The target is an RsbT co-antagonist protein RsbRD N-terminal domain-containing protein from Verrucomicrobiota.

Target sequence: MNRKSLDQILGRMEHHLECWKQFNDYMSLARTKKYGPEDETQFLEIKCVLTQELELILAQLDNVPISREEVHTLIAAIPSIRYLSELNEGNLKTLENQWHKMFMNWQAVLGQLKVRREEQEGQNFLGRIFGTKAKPVDK

Starting nanobody, numbered sequentially along the chain: QVQLVESGGGLVQPGGSLRLSCAASRSLLGVLEVGWYRQAPGKERESVASHRKVGSPDYADSVKGRFTISRDNAKNTVYLQMNSLKPEDTAVYYCTTLSIYSYPPSWGQGTQVTVSS

Here is the predicted structure of the unmutated complex.
């Protein structure tokens, strides 16, 4: 994968992770019960974008440790914020743990892509010796 | 693509306050995250504050308790209230937005904040 393609998928992956963070933010509204129709609309939009981005990511990357089925199963298990707000604590915690595992798996994919970019910079041998690029902001 | 225009910068004495505004050319309802970054002369650009649509804002440790990010979706405007300003806050401040549909984030052209006697 050339540098331009690698930078493009890194940007897509950063966006994908941000969308997963916001998926969790809307899940957390279920516990506070402070949500309305606008929140439900935004939650649906995030789910749509996650589904579409997944296909774009899987088309660009090999050996992604996250299956299409895993993503679709988690998204389908959470049809709305209202649905989550009506679950018992055990079932809600199970879904929150599934999100956490999903998020950590995507973080690992991002980390591997960042390592690949640094290896590509190192294979352009002297470019790595002269400096370190600014690190992405940690979250 | 969202166009962003910052305003409200200027010269202020230490301990003073400023409110930065960031006008967006499109509705903020389709924006996942808004943020403020700053860049002092000779330094790298750093995150100051960010706010996802849901949840609590995040702040750099150096500005916690002094700065507050907010948004007004009806006016398509993001704000940064800066209180108890210090000379170390002197920088160009940039507004950012991350669209639900695309990466990278959009950036404004910046507004200068100068804190000095």
């Amino acid at each position: 994968m050339n540098r331009k393609s690698l930078d493009q998928i890194l940007g897509r992956m950063e966006h994908h992770l941000e969308c997963w963070k916001q998926f969790n933010d809307y899940m957390s509204l279920a516990r506070t019960k402070k949500y309305g129709p606008e929140d439900e609309t935004q939650f649906l939009e995030i789910k749509c974008v996650l589904t579409q981005e997944l296909e774009l990511i899987l088309a660009q990357l090999d050996n992604v440790p996250i299956s299409r089925e895993e993503v679709h199963t988690l998204i389908a298990a959470i049809p709305s914020i209202r649905y989550l707000s009506e679950l018992n604590e055990g079932n809600l915690k199970t879904l929150e743990n599934q999100w956490h595992k999903m998020f950590m798996n995507w973080q690992a994919v991002l980390g591997q892509l960042k390592v690949r970019r640094e290896e590509q910079e190192g294979q352009n041998f002297l470019g790595r010796i002269f400096g370190t690029k600014a690190k992405p902001v940690d979250k | 693509q969202v166009q962003l225009v910052e305003s409200g910068g200027g010269l202020v004495q230490p301990g003073g306050s400023l409110r930065l505004s960031c006008a967006a050319s499109r509705s903020l309802l389709g924006v996942l995250e808004v943020g403020w970054y700053r860049q002092a002369p000779g330094k790298e650009r750093e995150s100051v504050a960010s706010h996802r649509k849901v949840g609590s804002p995040d702040y750099a440790d150096s500005v916690k308790g002094r700065f507050t990010i907010s948004r007004d979706n009806a006016k398509n405007t993001v704000y940064l209230q800066m209180n108890s300003l210090k000379p170390e806050d002197t920088a160009v401040y940039y507004c950012t937005t991350l669209s639900i549909y695309s990466y990278p984030p959009s950036w404004g052209q910046g507004t200068q904040v100068t804190v000095s006697s």

Every structure and every effect on binding described here comes from computation, with no experiment behind it.

Problem: In the starting nanobody, our first template, Leu29 in CDR1 grazes the target's Gln42, while Arg52 in CDR2 rests against Gln22 and forms a salt bridge with Asp25. What do the swaps L29W and R52W do?

Solution: They are predicted to weaken binding, and no reliable pose emerges. Losing the salt bridge may contribute, though either swap could be responsible.

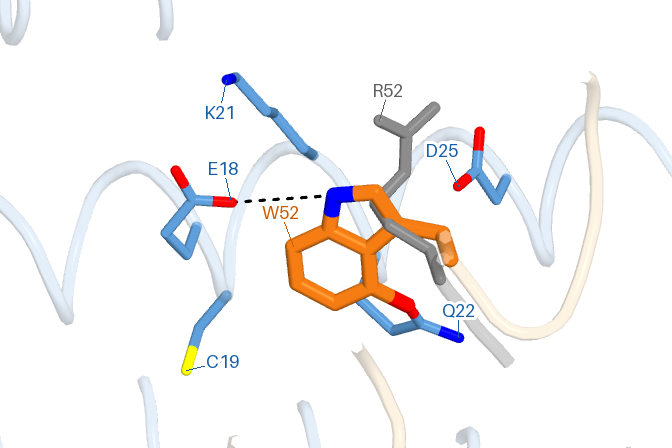
R52W near target Glu18, Gln22 and Asp25, with the old side chain gray, the new one orange and target residues blue. Each close-up shows one of several predicted models, with close polar atoms joined by dashes; the text follows the consensus of the predictions, so the two can differ.

Problem: The binder's Tyr103, in CDR3, lies against target Gly11, Glu14 and His15. What if Y103F removes its hydroxyl while R52Y replaces the arginine paired with target Asp25?

Solution: The variant comes out behind in the prediction and cannot be placed with confidence. Both aromatic replacements for Arg52 remove a positive charge, which may matter, but neither is tested alone.

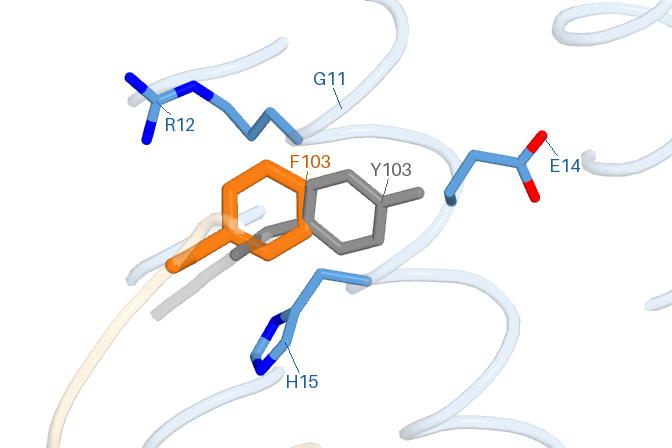
Y103F laid onto the template's pose, beside target Gly11, Glu14 and His15.

Problem: In CDR2, Lys53 contacts the target's Gln42, and Gly55 has no steady partner. How do K53R and G55A fare?

Solution: The modelled interface improves greatly, and this becomes the template. Arg53 keeps the contact with target Gln42, adds Gln22 and forms a salt bridge with Glu45, while Ala55 just brushes Asp25. Arginine's longer reach is a plausible cause, although the swaps arrive together.

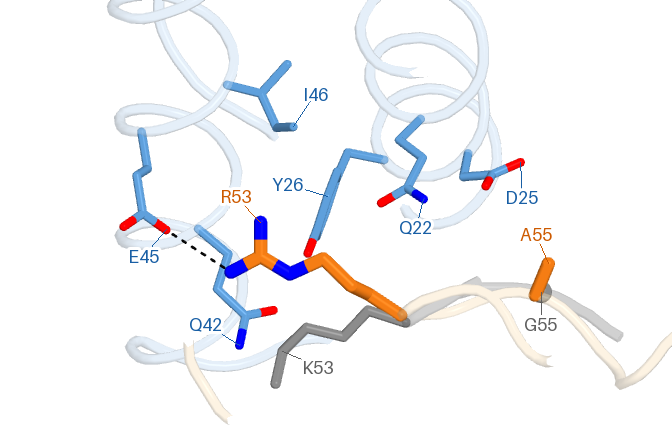
K53R and G55A with target Gln22, Asp25, Gln42 and Glu45.

Problem: Binder Ala55 now skims target Asp25, and binder Tyr103 leans on Gly11 and His15. What follows from A55F with Y103M?

Solution: Predicted binding is sharply reduced. Without a dependable pose, crowding at position 55 cannot be told apart from the loss of the ring at 103.

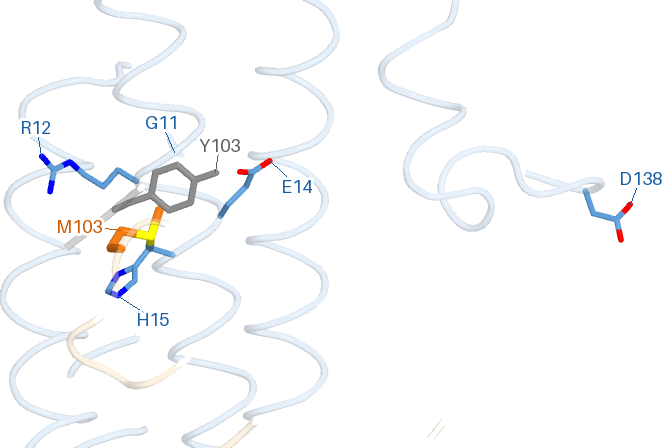
Y103M with target Gly11, Arg12, Glu14 and His15.

Problem: Tyr101 in CDR3 hydrogen-bonds to the target's Glu45 and presses against both it and Val49. What happens when Y101G removes the side chain?

Solution: The design is far inferior by the score, and its placement is uncertain. Glycine probably costs both contact surface and loop rigidity.

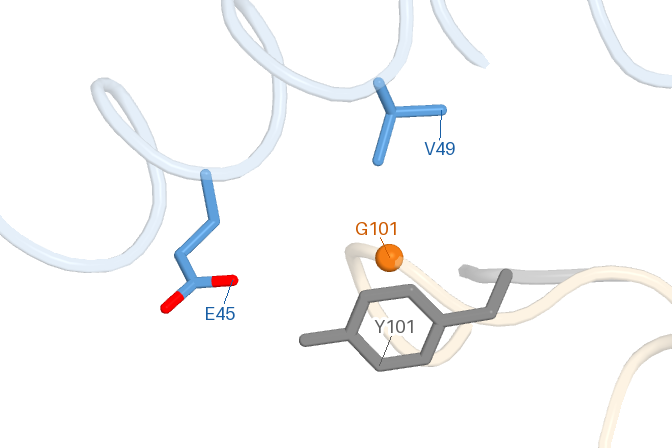
Y101G with target Glu45 and Val49.

Problem: What does Y103I do alone, putting a branched aliphatic side chain where the binder's ring meets target Gly11 and His15?

Solution: The modelled interface deteriorates badly, leaving no trustworthy pose. Hydrophobicity alone seems insufficient here, at least in this template.

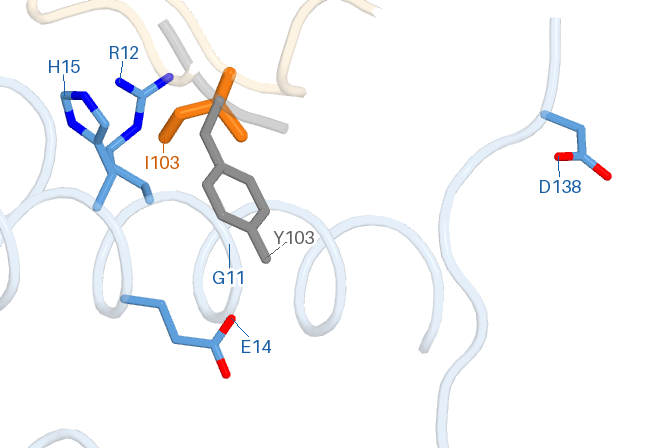
Y103I with target Gly11, Arg12, Glu14 and His15.

Problem: Binder Arg53 touches target Gln22 and Gln42 and pairs with Glu45, while Ser102 in CDR3 only grazes His15. What comes of R53K with S102D?

Solution: The pair falls far behind in the prediction, with no clear binding arrangement. A lost salt bridge is a reasonable suspect, but this round cannot separate the swaps.

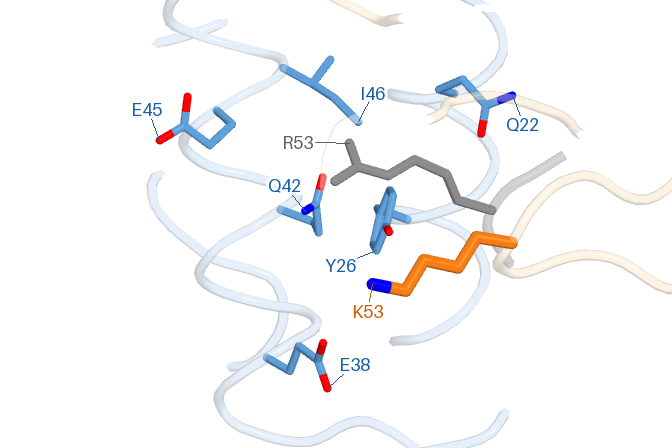
R53K with target Gln22, Gln42 and Glu45.

Problem: Binder Ser102 sits at the edge of target His15, and binder Tyr103 covers Gly11 and His15. How does the loop take S102D with Y103P?

Solution: The swaps are predicted to weaken binding greatly, and no pose is convincing. Proline restricts the backbone and aspartate adds negative charge, but there are no reliable contacts to show whether either is the cause.

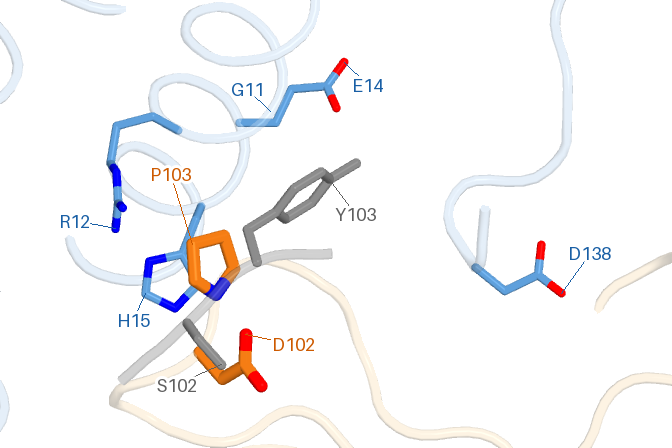
Y103P and S102D with target Gly11, Arg12, Glu14 and His15.

Problem: Glu33 in CDR1 sits close to the target's Glu18, which is also negative. What is the effect of E33V?

Solution: Predicted binding is improved, and Val33 joins the template. It nestles against target Glu18, while binder Tyr103 gains a hydrogen bond to Glu14. The likely benefit is that a charge repulsion gives way to a packing contact.

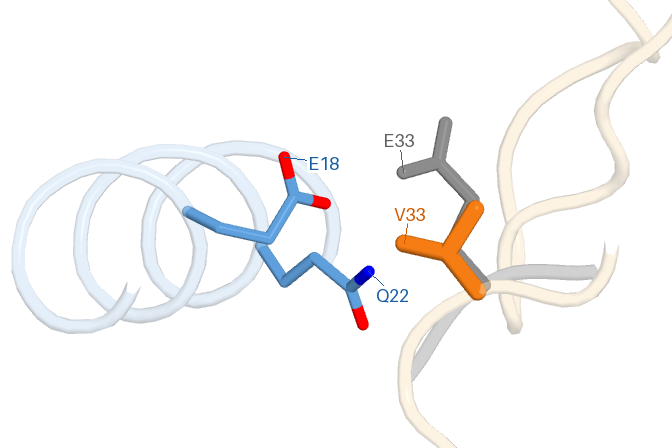
E33V with target Glu18 and Gln22.

Problem: With Val33 in place, binder Tyr103 touches target Gly11 and His15 and bonds to Glu14, while binder Ser102 still skims His15. What do S102D and Y103P do now?

Solution: Predicted binding is essentially unchanged, so the template stays. Pro103 lies against target Arg12 and His15, Asp102 hardly reaches His15, and binder Tyr101 gains a hydrogen bond to Glu45. The same pair is very costly without E33V, which suggests that relieving a repulsion in one loop can make another more tolerant.

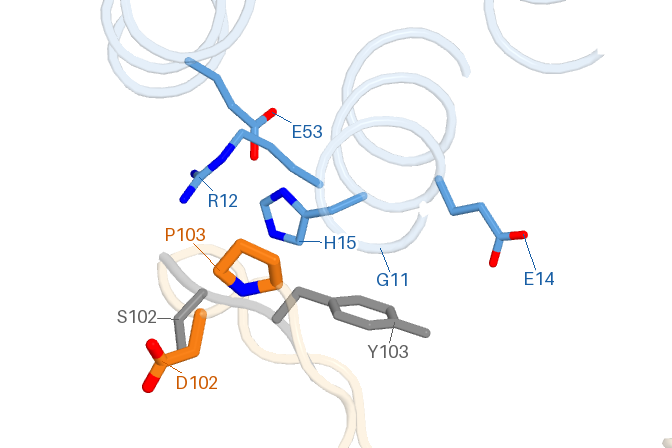
Y103P and S102D with target Gly11, Arg12, Glu14 and His15.

Problem: The binder's Asp58, in CDR2, has no lasting target contact, and its Ser102 has only a glancing one with His15. Do D58E and S102D make a difference?

Solution: The variant is about level by the score and is not kept. Binder Tyr101 again picks up its bond to target Glu45, but both swapped residues remain peripheral, which probably explains the tie.

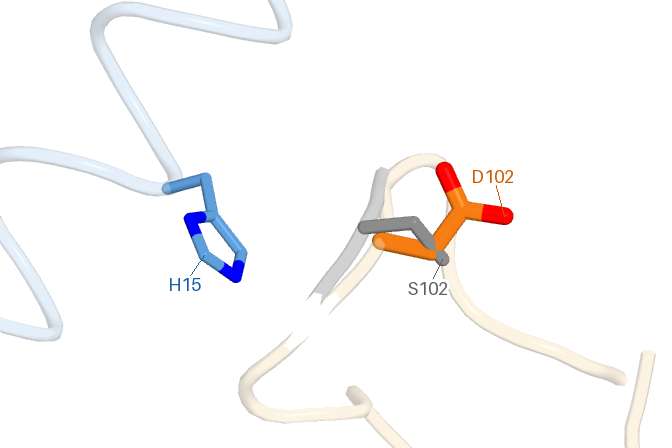
S102D beside target His15.

Problem: Binder Leu29 brushes target Glu38 and Gln42, while binder Tyr103 still engages Gly11, Glu14 and His15. What about L29S with Y103P?

Solution: This pair comes out ahead in the prediction and becomes the template. Ser29 makes no steady contact, and Pro103 settles against target Arg12 and His15. Elsewhere in the binder, Arg52 reaches target Lys21, Arg53 reaches Tyr26 and Tyr101 bonds to Glu45, while Leu32 leaves His15. The gain may lie in this wider adjustment, and neither swap can take sole credit.

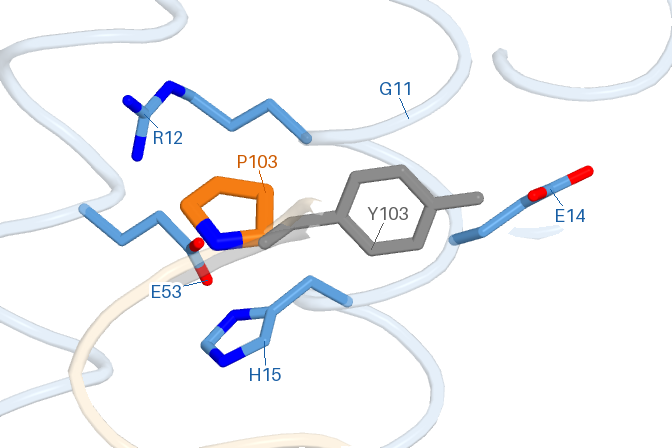
Y103P with target Gly11, Arg12, Glu14 and His15.

Problem: Binder Arg53 now contacts target Tyr26 and Gln42 and pairs with Glu45, while Ser99 in CDR3 makes a backbone hydrogen bond to His15. How do R53K and S99G compare?

Solution: The modelled interface deteriorates severely. Gly99 keeps the backbone bond, but Lys53 loses the salt bridge and scarcely meets target Tyr26 and Gln42. Binder Arg52 also slips off Lys21 and Gln22, though binder Leu32 regains His15. Lysine again looks like a poor substitute for arginine, although glycine's flexibility may share the blame.

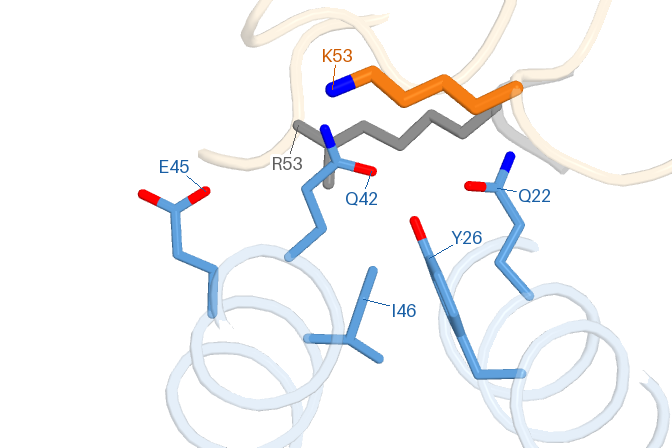
R53K with target Tyr26, Gln42 and Glu45.

Problem: The binder's Ser29 has no regular partner on the target. What does S29D do?

Solution: It is predicted to weaken binding substantially. Asp29 has no steady contact either, yet the pose shifts: binder Arg52 stops packing against target Glu18 and gains a salt bridge with Asp25, and binder Arg53 leaves Tyr26. Longer-range repulsion from acidic target residues such as Glu38 is one possible cause.

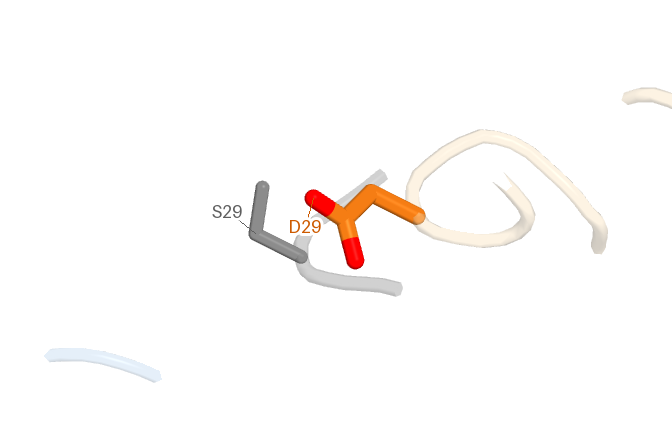
S29D, with no target residue close enough to draw.

Problem: Binder Ser99 holds target His15 through a backbone hydrogen bond. What happens with the bulkier side chain of S99L?

Solution: Predicted binding is reduced. The bond survives, but binder Arg53, Tyr101 and Pro103 lose their respective interactions with target Tyr26, Glu45 and Arg12. Leucine may disturb how the loops sit while adding no contact of its own.

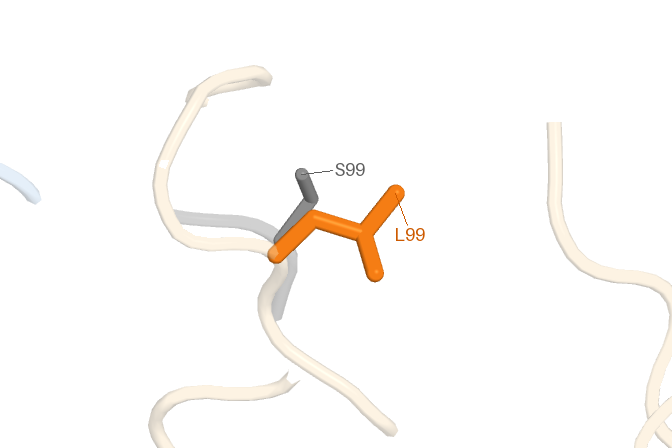
S99L, with no target residue near enough to show.

Problem: The binder's Tyr101 hydrogen-bonds to target Glu45. How does a larger ring, Y101W, perform?

Solution: The prediction is roughly a tie, and tyrosine stays. Trp101 gives up the bond and rests on target Cys48 and Val49, apparently an even trade. Set beside the glycine result, this suggests that either large aromatic can serve.

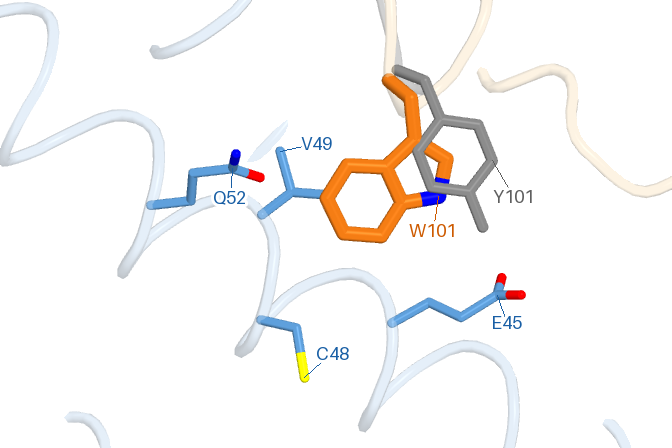
Y101W with target Glu45, Cys48 and Val49.

Problem: Binder Ser102 still makes only light contact with target His15. Does S102E change anything?

Solution: Predicted binding is about the same, and the template stands. Glu102 likewise only grazes His15, and binder Arg52 loses its contact with target Gln22. Position 102 seems to contribute little directly.

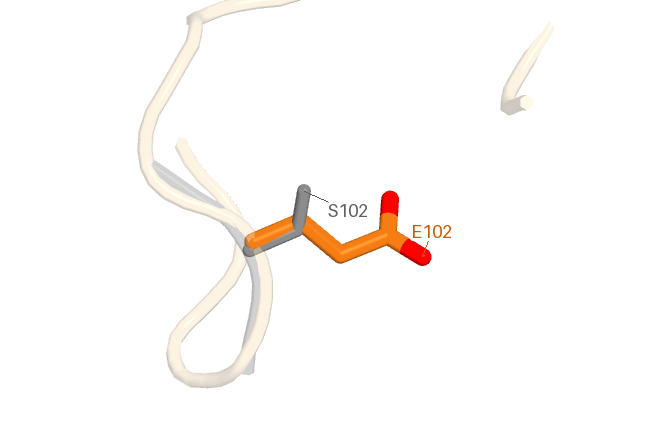
S102E, with no target residue within drawing range.

The best design overall is the template from round 12, which carries L29S, E33V, K53R, G55A and Y103P. It is far superior to the starting nanobody by the score, and its interface is predicted with confidence.

Final sequence: QVQLVESGGGLVQPGGSLRLSCAASRSLSGVLVVGWYRQAPGKERESVASHRRVASPDYADSVKGRFTISRDNAKNTVYLQMNSLKPEDTAVYYCTTLSIYSPPPSWGQGTQVTVSS

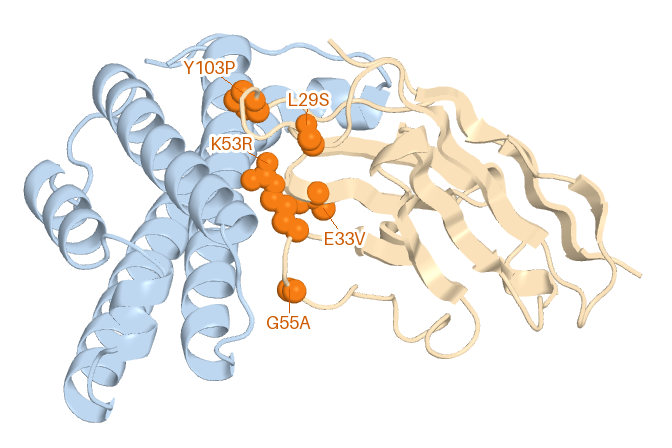
The final complex, with the target pale blue, the binder pale orange and side chains that differ from the start as orange spheres.

On this helical, rather acidic surface, the predictions favor two arginines in CDR2. Binder Arg53 pairs with target Glu45 and contacts Tyr26 and Gln42, while binder Arg52 pairs with Glu18 despite the nearby positive charge of target Lys21. Aliphatic binder residues supply much of the packing: Leu32 against target Glu18 and Gln22, Val33 against Glu18, Val54 against Asp25, Tyr26 and Leu29, Leu98 against His15 and Glu18, and Ile100 against Glu45, Ile46 and Val49. Backbone hydrogen bonds tie binder Leu32 to target Gln22, and binder Ser99 and Ile100 to His15.

In CDR3, the predictions favor serine at 99 and a large aromatic at 101, while 102 tolerates acidic residues once Val33 is present. Position 103 accepts tyrosine or, alongside Val33, proline. The predictions argue against negative charge at binder positions 29 and 33, leucine at 99, glycine at 101 and, in the template tested, isoleucine at 103. Less directly, since those swaps never come alone, they also discourage aromatics at 52 and lysine at 53.